The target is a bacterial HicB-like antitoxin domain-containing protein.

Target sequence: MKSYTYRVIIEPDGKAYHGFVPALTGCHTCGDTIEETRTNLRDAISLYLENLNENKSVIPEENSLESFETVVMKSSVYA

Starting nanobody, numbered sequentially: QVQLQESGGGLVQAGGSLRLSCAAAGRTFNIYYMGWFRQAPGKEREFVGTMRWSTGRTYYADSVKGRFIISRDNAKNTVYLQMNSLKPEDTAVYYCAASEGKYFVDRNIAYWGQGTQVTVSS

Co-folded model of the target and the binder:
Amino acid sequence: MKSYTYRVIIEPDGKAYHGFVPALTGCHTCGDTIEETRTNLRDAISLYLENLNENKSVIPEENSLESFETVVMKSSVYA
Amino acid sequence: QVQLQESGGGLVQAGGSLRLSCAAAGRTFNIYYMGWFRQAPGKEREFVGTMRWSTGRTYYADSVKGRFIISRDNAKNTVYLQMNSLKPEDTAVYYCAASEGKYFVDRNIAYWGQGTQVTVSS
């Protein structure tokens, strides 16, 4: 049994949320909360990968490092 | 039950434009996404774009972003695919798709149209 890890994006969309997976073109979901959207996205990923397996297609894998960097900028102090 | 009927396919020169239509009939109140897939000869069906029906927000495959525009006419329960700057690589059978669930993924599409051929000559 092999596991796969994907970066996901969840965005506000009206009063609800939209989720998608950049590495898996055409894997989209929605939900009324972020938590529901995450759950639906996991299910959508599973369905997507099952389809790739049935078609004997290559399963994309994440191959990039992602990080979030915080920098502090000196503000102009002129009060 | 929902029935999808596509129209507007045909032959066009590279650089040209076509507009596909997909009319939805039946009980459409449970549709969360409508969108488009395409399948070229010898290739797997691939995602083109989708619209979140409640908001009209659209999402596209990178290969068509900036060239294809999904829009809708709520009064006619119709979604459109405006295809501009067409390339020979866009040649495929285009399928309208609608989801009843909150997933827009090929395997979870509840309703498919029968497909309309788009051929882009060089």
């Amino acid at each position: 049994m092999k596991s796969y890890t994907y970066r996901v994006i969840i965005e506000p969309d009206g009063k609800a949320y939209h989720g998608f997976v950049p590495a898996l073109t055409g894997c989209h979901t929605c939900g009324d909360t972020i938590e529901e959207t995450r759950t639906n996205l996991r299910d959508a990923i599973s369905l997507y990968l099952e389809n790739l397996n049935e078609n004997k297609s290559v399963i994309p894998e994440e191959n990039s490092l992602e990080s979030f960097e915080t920098v502090v900028m000196k503000s102009s102090v002129y009060a | 039950q929902v029935q999808l009927q596509e129209s507007g396919g045909g032959l066009v020169q590279a650089g040209g434009s076509l507009r596909l239509s997909c009319a939805a009939a039946g009980r459409t109140f449970n549709i969360y996404y409508m969108g488009w897939f395409r399948q070229a000869p010898g290739k797997e069906r691939e995602f083109v774009g989708t619209m979140r029906w409640s908001t009209g927000r659209t999402y596209y495959a990178d290969s068509v972003k900036g060239r294809f525009i999904i829009s809708r006419d709520n009064a006619k329960n119709t979604v459109y695919l405006q295809m501009n700057s067409l390339k020979p690589e866009d040649t495929a059978v285009y399928y309208c798709a609608a989801s009843e669930g909150k997933y827009f993924v090929d395997r979870n599409i509840a309703y498919w149209g029968q497909g309309t051929q788009v051929t882009v000559s060089s």

All structures and binding changes described here are computational predictions, not experimental observations.

The first design, Thr50Met + Tyr103Phe + Arg107Leu, is predicted to bind far worse than the starting nanobody. Originally, Thr50 in CDR2 rests against target His28, while in CDR3 Tyr103 hydrogen-bonds to target Asp43 and Arg107 forms salt bridges with target Glu50 and Glu54. The new side chains cannot make those polar bonds, but without a reliable pose the cause is uncertain.

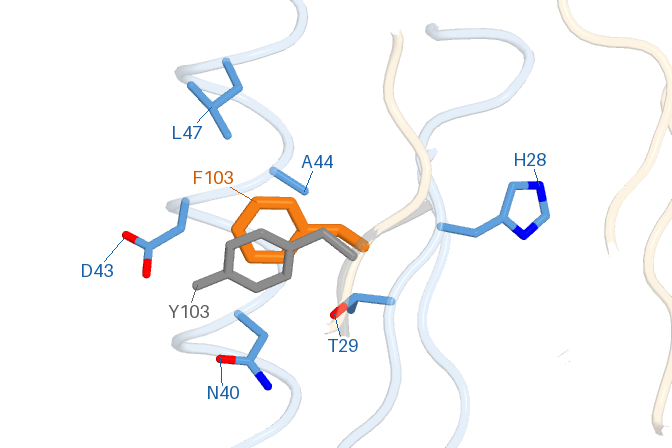
Tyr103Phe near target Asn40, Asp43 and Leu47, with the old side chain gray, the new one orange and target residues blue. Dashes in these pictures mark polar contacts in a single prediction; only those that persist from model to model count as bonds in the text.

Arg57Ser + Tyr59Asn + Phe104Leu is also expected to be a much weaker binder. It removes Arg57's salt bridge to target Glu11 and the Tyr59 ring that lies against target His18 and His28. Shorter side chains may cover these strands poorly, though the variant cannot be placed with confidence.

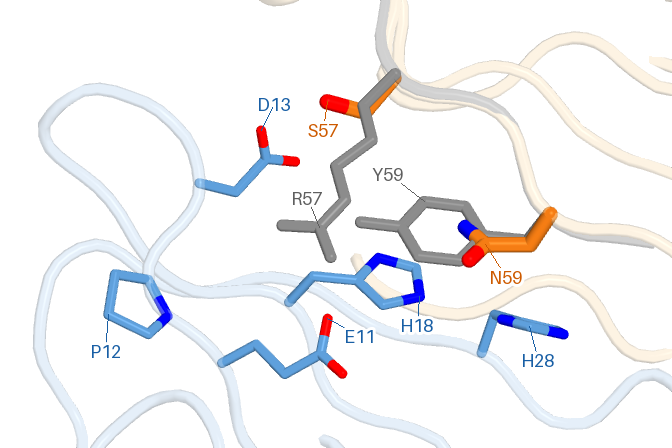
Tyr59Asn and Arg57Ser, overlaid on the earlier pose, near target Glu11, His18 and His28.

Phe104Ala alone is predicted to bind far worse. Phe104 makes a backbone-to-backbone hydrogen bond with target His28, which alanine could keep in principle, yet no convincing complex emerges. The ring may help hold CDR3 in the shape that this pairing requires.

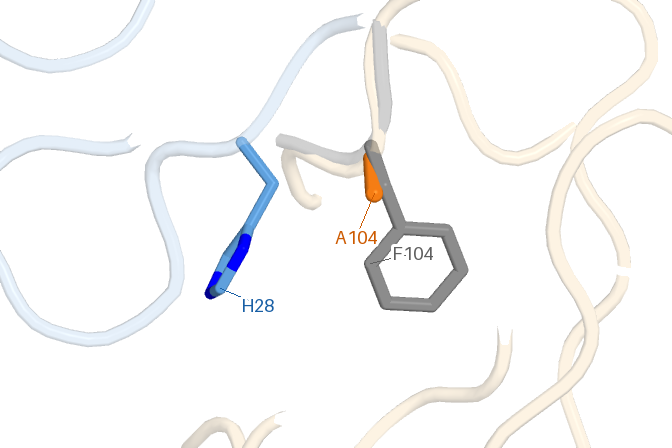
Phe104Ala beside target His28.

With Arg52Lys + Lys102Arg + Val105Leu, the nanobody is expected to be a far weaker binder. Position 52 keeps its salt bridge to target Asp13, and position 102 still pairs with target Asp32 and Glu36. Leu105 touches target Leu47 instead of Tyr48, and neighboring binder residues shift their packing on that helix. These modest changes do not readily explain so large a drop.

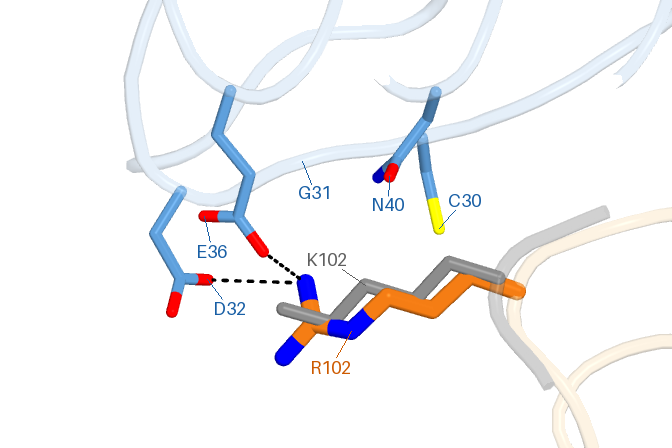
Lys102Arg near target Cys30, Asp32 and Glu36.

Next, Tyr33Leu + Tyr103Asn + Phe104Leu is predicted to bind much worse. Tyr33 in CDR1 normally lies against target His18, Thr29 and Cys30, hydrogen-bonding to the histidine and the threonine's backbone. Stripping three rings at once plausibly costs both packing and loop support, but there is no dependable pose to check.

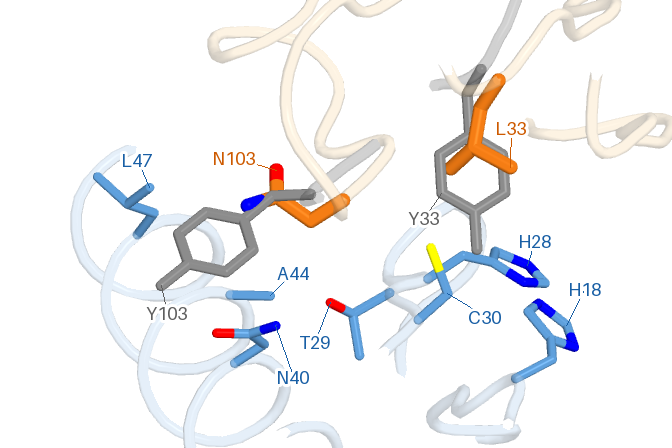
Tyr103Asn and Tyr33Leu near target His18, Thr29 and Asn40.

Thr55Ser + Phe104Asn + Val105Ser + Asp106Thr yields what is expected to be a much weaker binder. In the starting complex, Thr55 hydrogen-bonds to target Asp13, and Val105 nestles among target Cys27, Ala44 and Tyr48. The new arrangement is uncertain, although serine seems a poor match for that largely nonpolar patch, and the Phe104 ring is gone again.

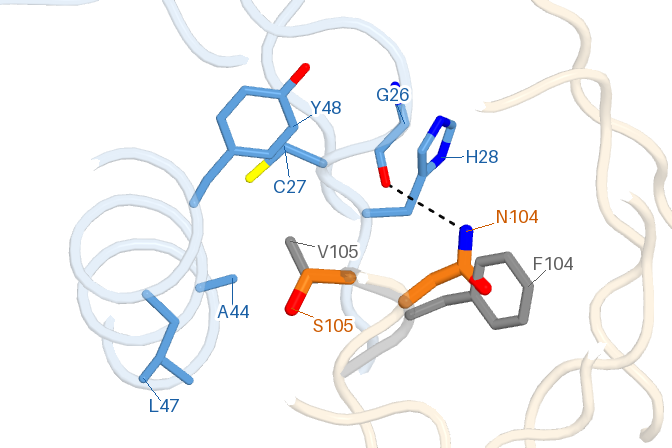
Val105Ser and Phe104Asn near target Cys27, His28, Ala44 and Tyr48.

The design Tyr33Trp + Arg52Asn + Arg107Ser is predicted to bind far worse. Trp33 packs against target His28, Thr29 and Cys30 without tyrosine's hydrogen bonds. Asn52 loses the salt bridge to target Asp13, Ser107 loses those to target Glu50 and Glu54, and binder Lys102 lets go of target Asp32. Giving up so much charge pairing together may be the problem.

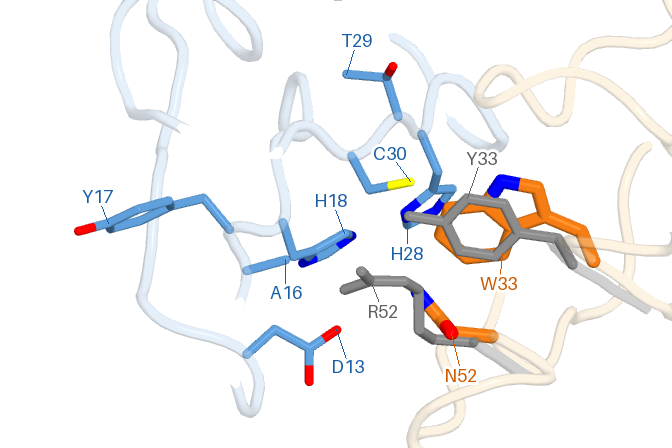
Tyr33Trp and Arg52Asn near target Asp13, His18 and Cys30.

Tyr103Ile alone is predicted to bind better, and it becomes the running best. Tyrosine reaches target Thr29, Asn40, Asp43 and Leu47, whereas isoleucine settles against target Ala44 and gives up the hydrogen bond to Asp43. A compact, branched hydrophobic group may fit this helix face more comfortably, even while touching less of it.

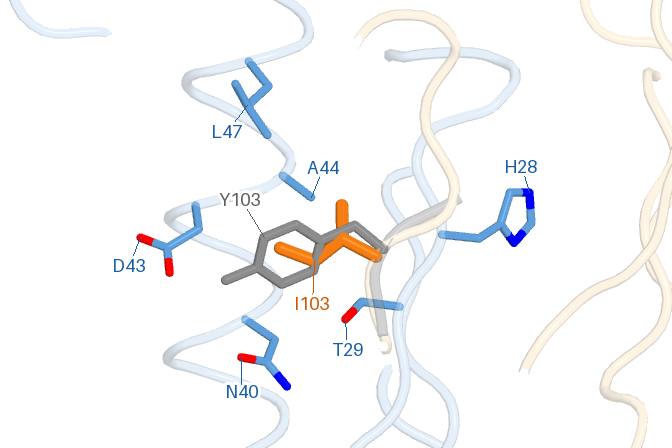
Tyr103Ile near target Asn40, Asp43, Ala44 and Leu47.

Built on that design, Thr50Ser + Thr55Val + Ile103Phe is expected to be a far weaker binder. Valine lacks the hydroxyl that Thr55 offers target Asp13, and phenylalanine puts a ring where Ile103 meets target Ala44. Either could hurt, but the binding geometry is too uncertain to say.

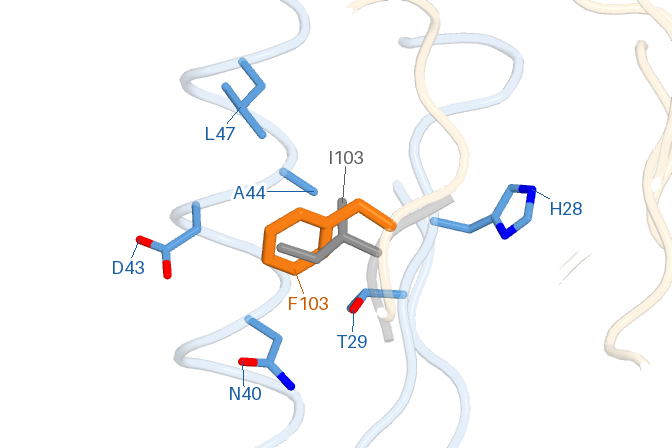
Ile103Phe near target Thr29, Asn40 and Ala44.

Tyr33Phe + Arg57Lys + Val105Ile + Arg107Ile is predicted to bind about as well as the running best, which stays in place. Phe33 keeps the ring's packing without its hydrogen bonds, Lys57 still pairs with target Glu11, and Ile105 remains on the nonpolar patch. Ile107 loses the salt bridge to target Glu54 but lies against target Leu47 and Asn51. The lost polar bonds look dispensable, unless other changes compensate.

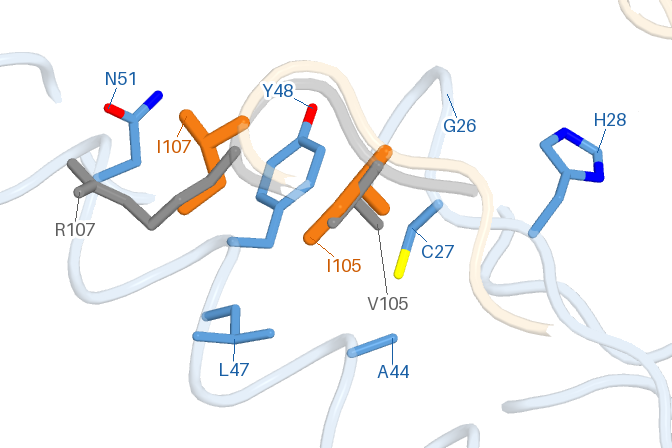
Val105Ile and Arg107Ile near target Cys27, Leu47, Tyr48 and Asn51.

Combining Tyr32Phe + Arg57Lys + Tyr59Thr + Phe104Tyr gives a design predicted to bind much worse. Phe32 only grazes target Cys30, and Thr59 no longer reaches target His18. Tyr104 keeps the backbone bond to target His28, but both it and binder Thr50 stop packing there. Thinner coverage of the two histidines is a plausible cause.

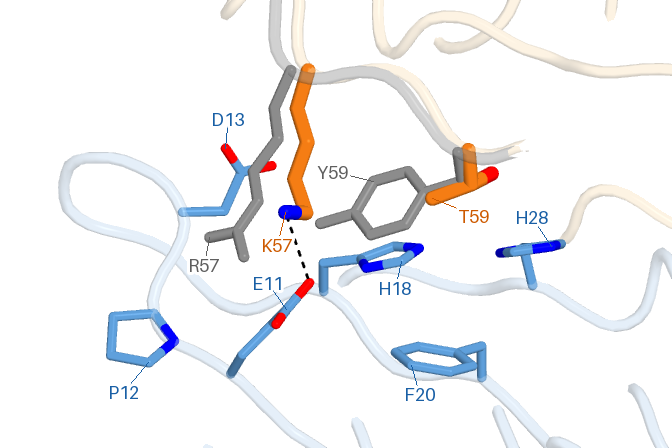
Arg57Lys and Tyr59Thr near target Glu11, His18 and His28.

Tyr32Ile + Arg57Ser + Arg107Pro is expected to be a stronger binder, and all three substitutions carry forward. Ser57 trades the salt bridge with target Glu11 for a hydrogen bond to target Asp13, whose backbone now also bonds to binder Arg52. Pro107 rests on target Leu47 and Asn51, while Ile32 merely brushes target Cys30. Replacing two flexible arginines may lower the cost of ordering the interface, though no substitution can be credited individually.

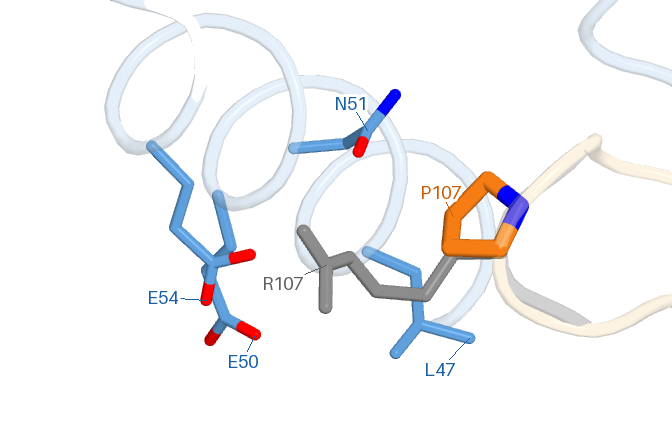
Arg107Pro near target Leu47, Glu50, Asn51 and Glu54.

Against this new running best, Ile32Leu + Ile103Thr + Val105Gly + Pro107Lys is predicted to bind far worse. Ile103 and Val105 together cover target Ala44 and its surroundings. Making one more polar and removing the other's side chain probably undermines that packing, although no trustworthy pose shows it.

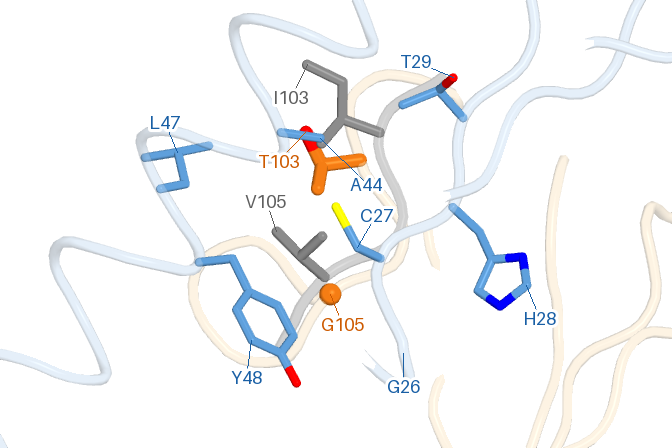
Ile103Thr and Val105Gly, overlaid on the earlier pose, near target Cys27, Ala44 and Leu47.

Tyr33Trp by itself leaves predicted binding about unchanged and is not kept. The larger ring drops tyrosine's hydrogen bonds and shifts from target His18 to His28, still covering Thr29 and Cys30. This suggests that aromatic packing matters more than the hydroxyl, and that tryptophan alone does not explain the earlier loss with Arg52Asn and Arg107Ser.

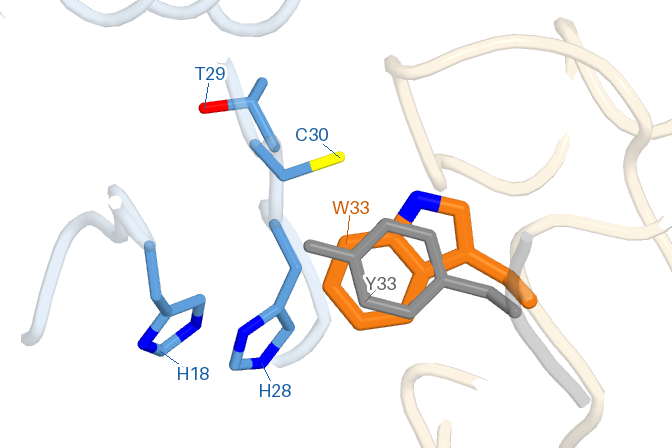
Tyr33Trp among target His18, His28, Thr29 and Cys30.

Ile32Val + Tyr33Asn + Ser57Gln + Pro107Thr is expected to be a much weaker binder. Asn33 makes no lasting contact, Gln57 touches target Asp13 without a hydrogen bond, and Thr107 loses target Leu47. The missing ring at position 33 is a likely contributor.

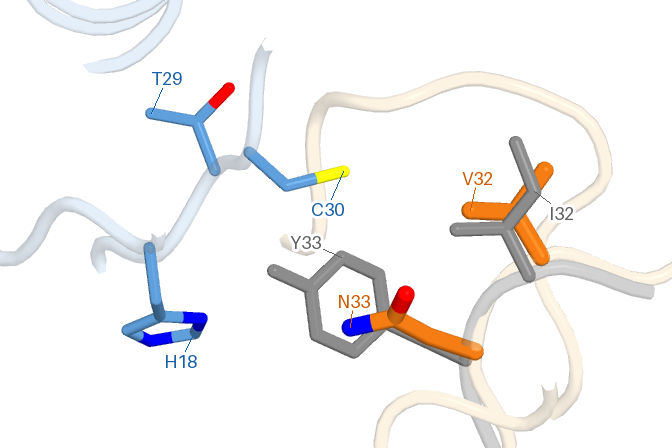
Tyr33Asn and Ile32Val near target His18, Thr29 and Cys30.

With Arg52His + Ile103Thr + Val105Thr + Pro107Gln, the nanobody is predicted to bind far worse. His52 forms no salt bridge with target Asp13. Thr103 and Thr105 retain only target Thr29 and Cys27, respectively, and both lose the helix. Threonine is about the size of valine, so polarity may matter as well as shape.

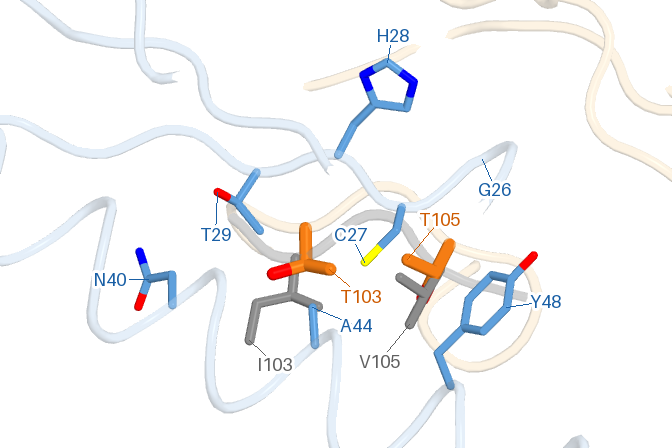
Ile103Thr and Val105Thr near target Cys27, Thr29 and Ala44.

Tyr33Trp + Gly101Ser + Asp106Glu + Pro107Ser is predicted to bind better and becomes the running best. Trp33 again covers target His28, Thr29 and Cys30. Ser107 rests against target Asn51, which Glu106 just grazes. Ser101 has no consistent contact, but its neighbor Lys102 gains a backbone hydrogen bond to target Thr29. Since Tyr33Trp alone changes little, the gain may involve a subtle adjustment of CDR3.

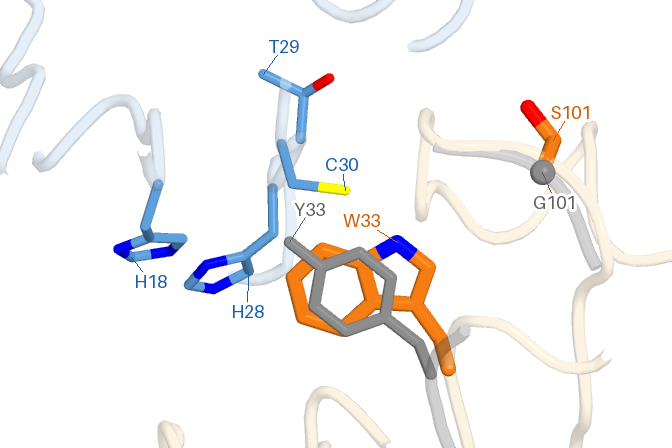
Tyr33Trp and Gly101Ser near target His28, Thr29 and Cys30.

Ile32Ala + Ser99Leu + Ile109Val + Ala110Asp is expected to bind about equally well, so the running best stands. Ala32 gives up a marginal touch on target Cys30, and the other three positions make no steady contact before or after, which probably explains the tolerance.

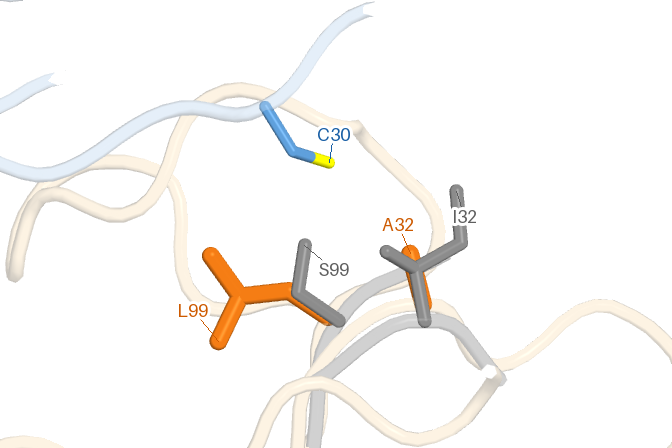
Ile32Ala and Ser99Leu with target Cys30.

The best design overall carries Tyr32Ile + Tyr33Trp + Arg57Ser + Gly101Ser + Tyr103Ile + Asp106Glu + Arg107Ser. It has a confidently modelled interface and is expected to be a far stronger binder than the starting nanobody.

Final sequence: QVQLQESGGGLVQAGGSLRLSCAAAGRTFNIIWMGWFRQAPGKEREFVGTMRWSTGSTYYADSVKGRFIISRDNAKNTVYLQMNSLKPEDTAVYYCAASESKIFVESNIAYWGQGTQVTVSS

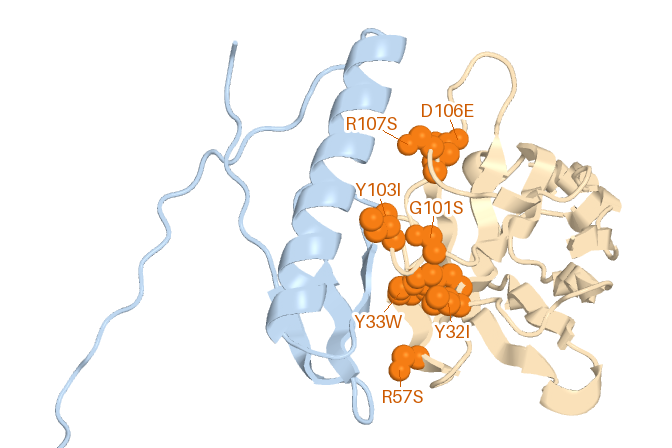
The final complex, with the target pale blue, the binder pale orange and side chains that differ from the start as orange spheres.

Against this target, the predictions favor a CDR3 that pairs its backbone with the target strand from His28 to Cys30. Binder Lys102 and Phe104 make those bonds, with the lysine also reaching target Asp32 and Glu36. Beside them, branched hydrophobic side chains, Ile103 and Val105, suit the target helix around Ala44. The binder's position 33 favors an aromatic ring, and its Tyr59 and framework Phe47 help enclose target His28. Target Asp13 is best met by Arg52 together with the small hydroxyl side chains of Thr55 and Ser57.

Binder positions 32 and 107 are more forgiving, and the starting salt bridges from positions 57 and 107 appear unnecessary. The clearest thing to avoid is removing the Phe104 ring. Polar residues at 103 or 105, nonaromatic residues at 33 or 59, and replacements for Arg52 also accompany much weaker predicted binding, though only in designs with several substitutions at once.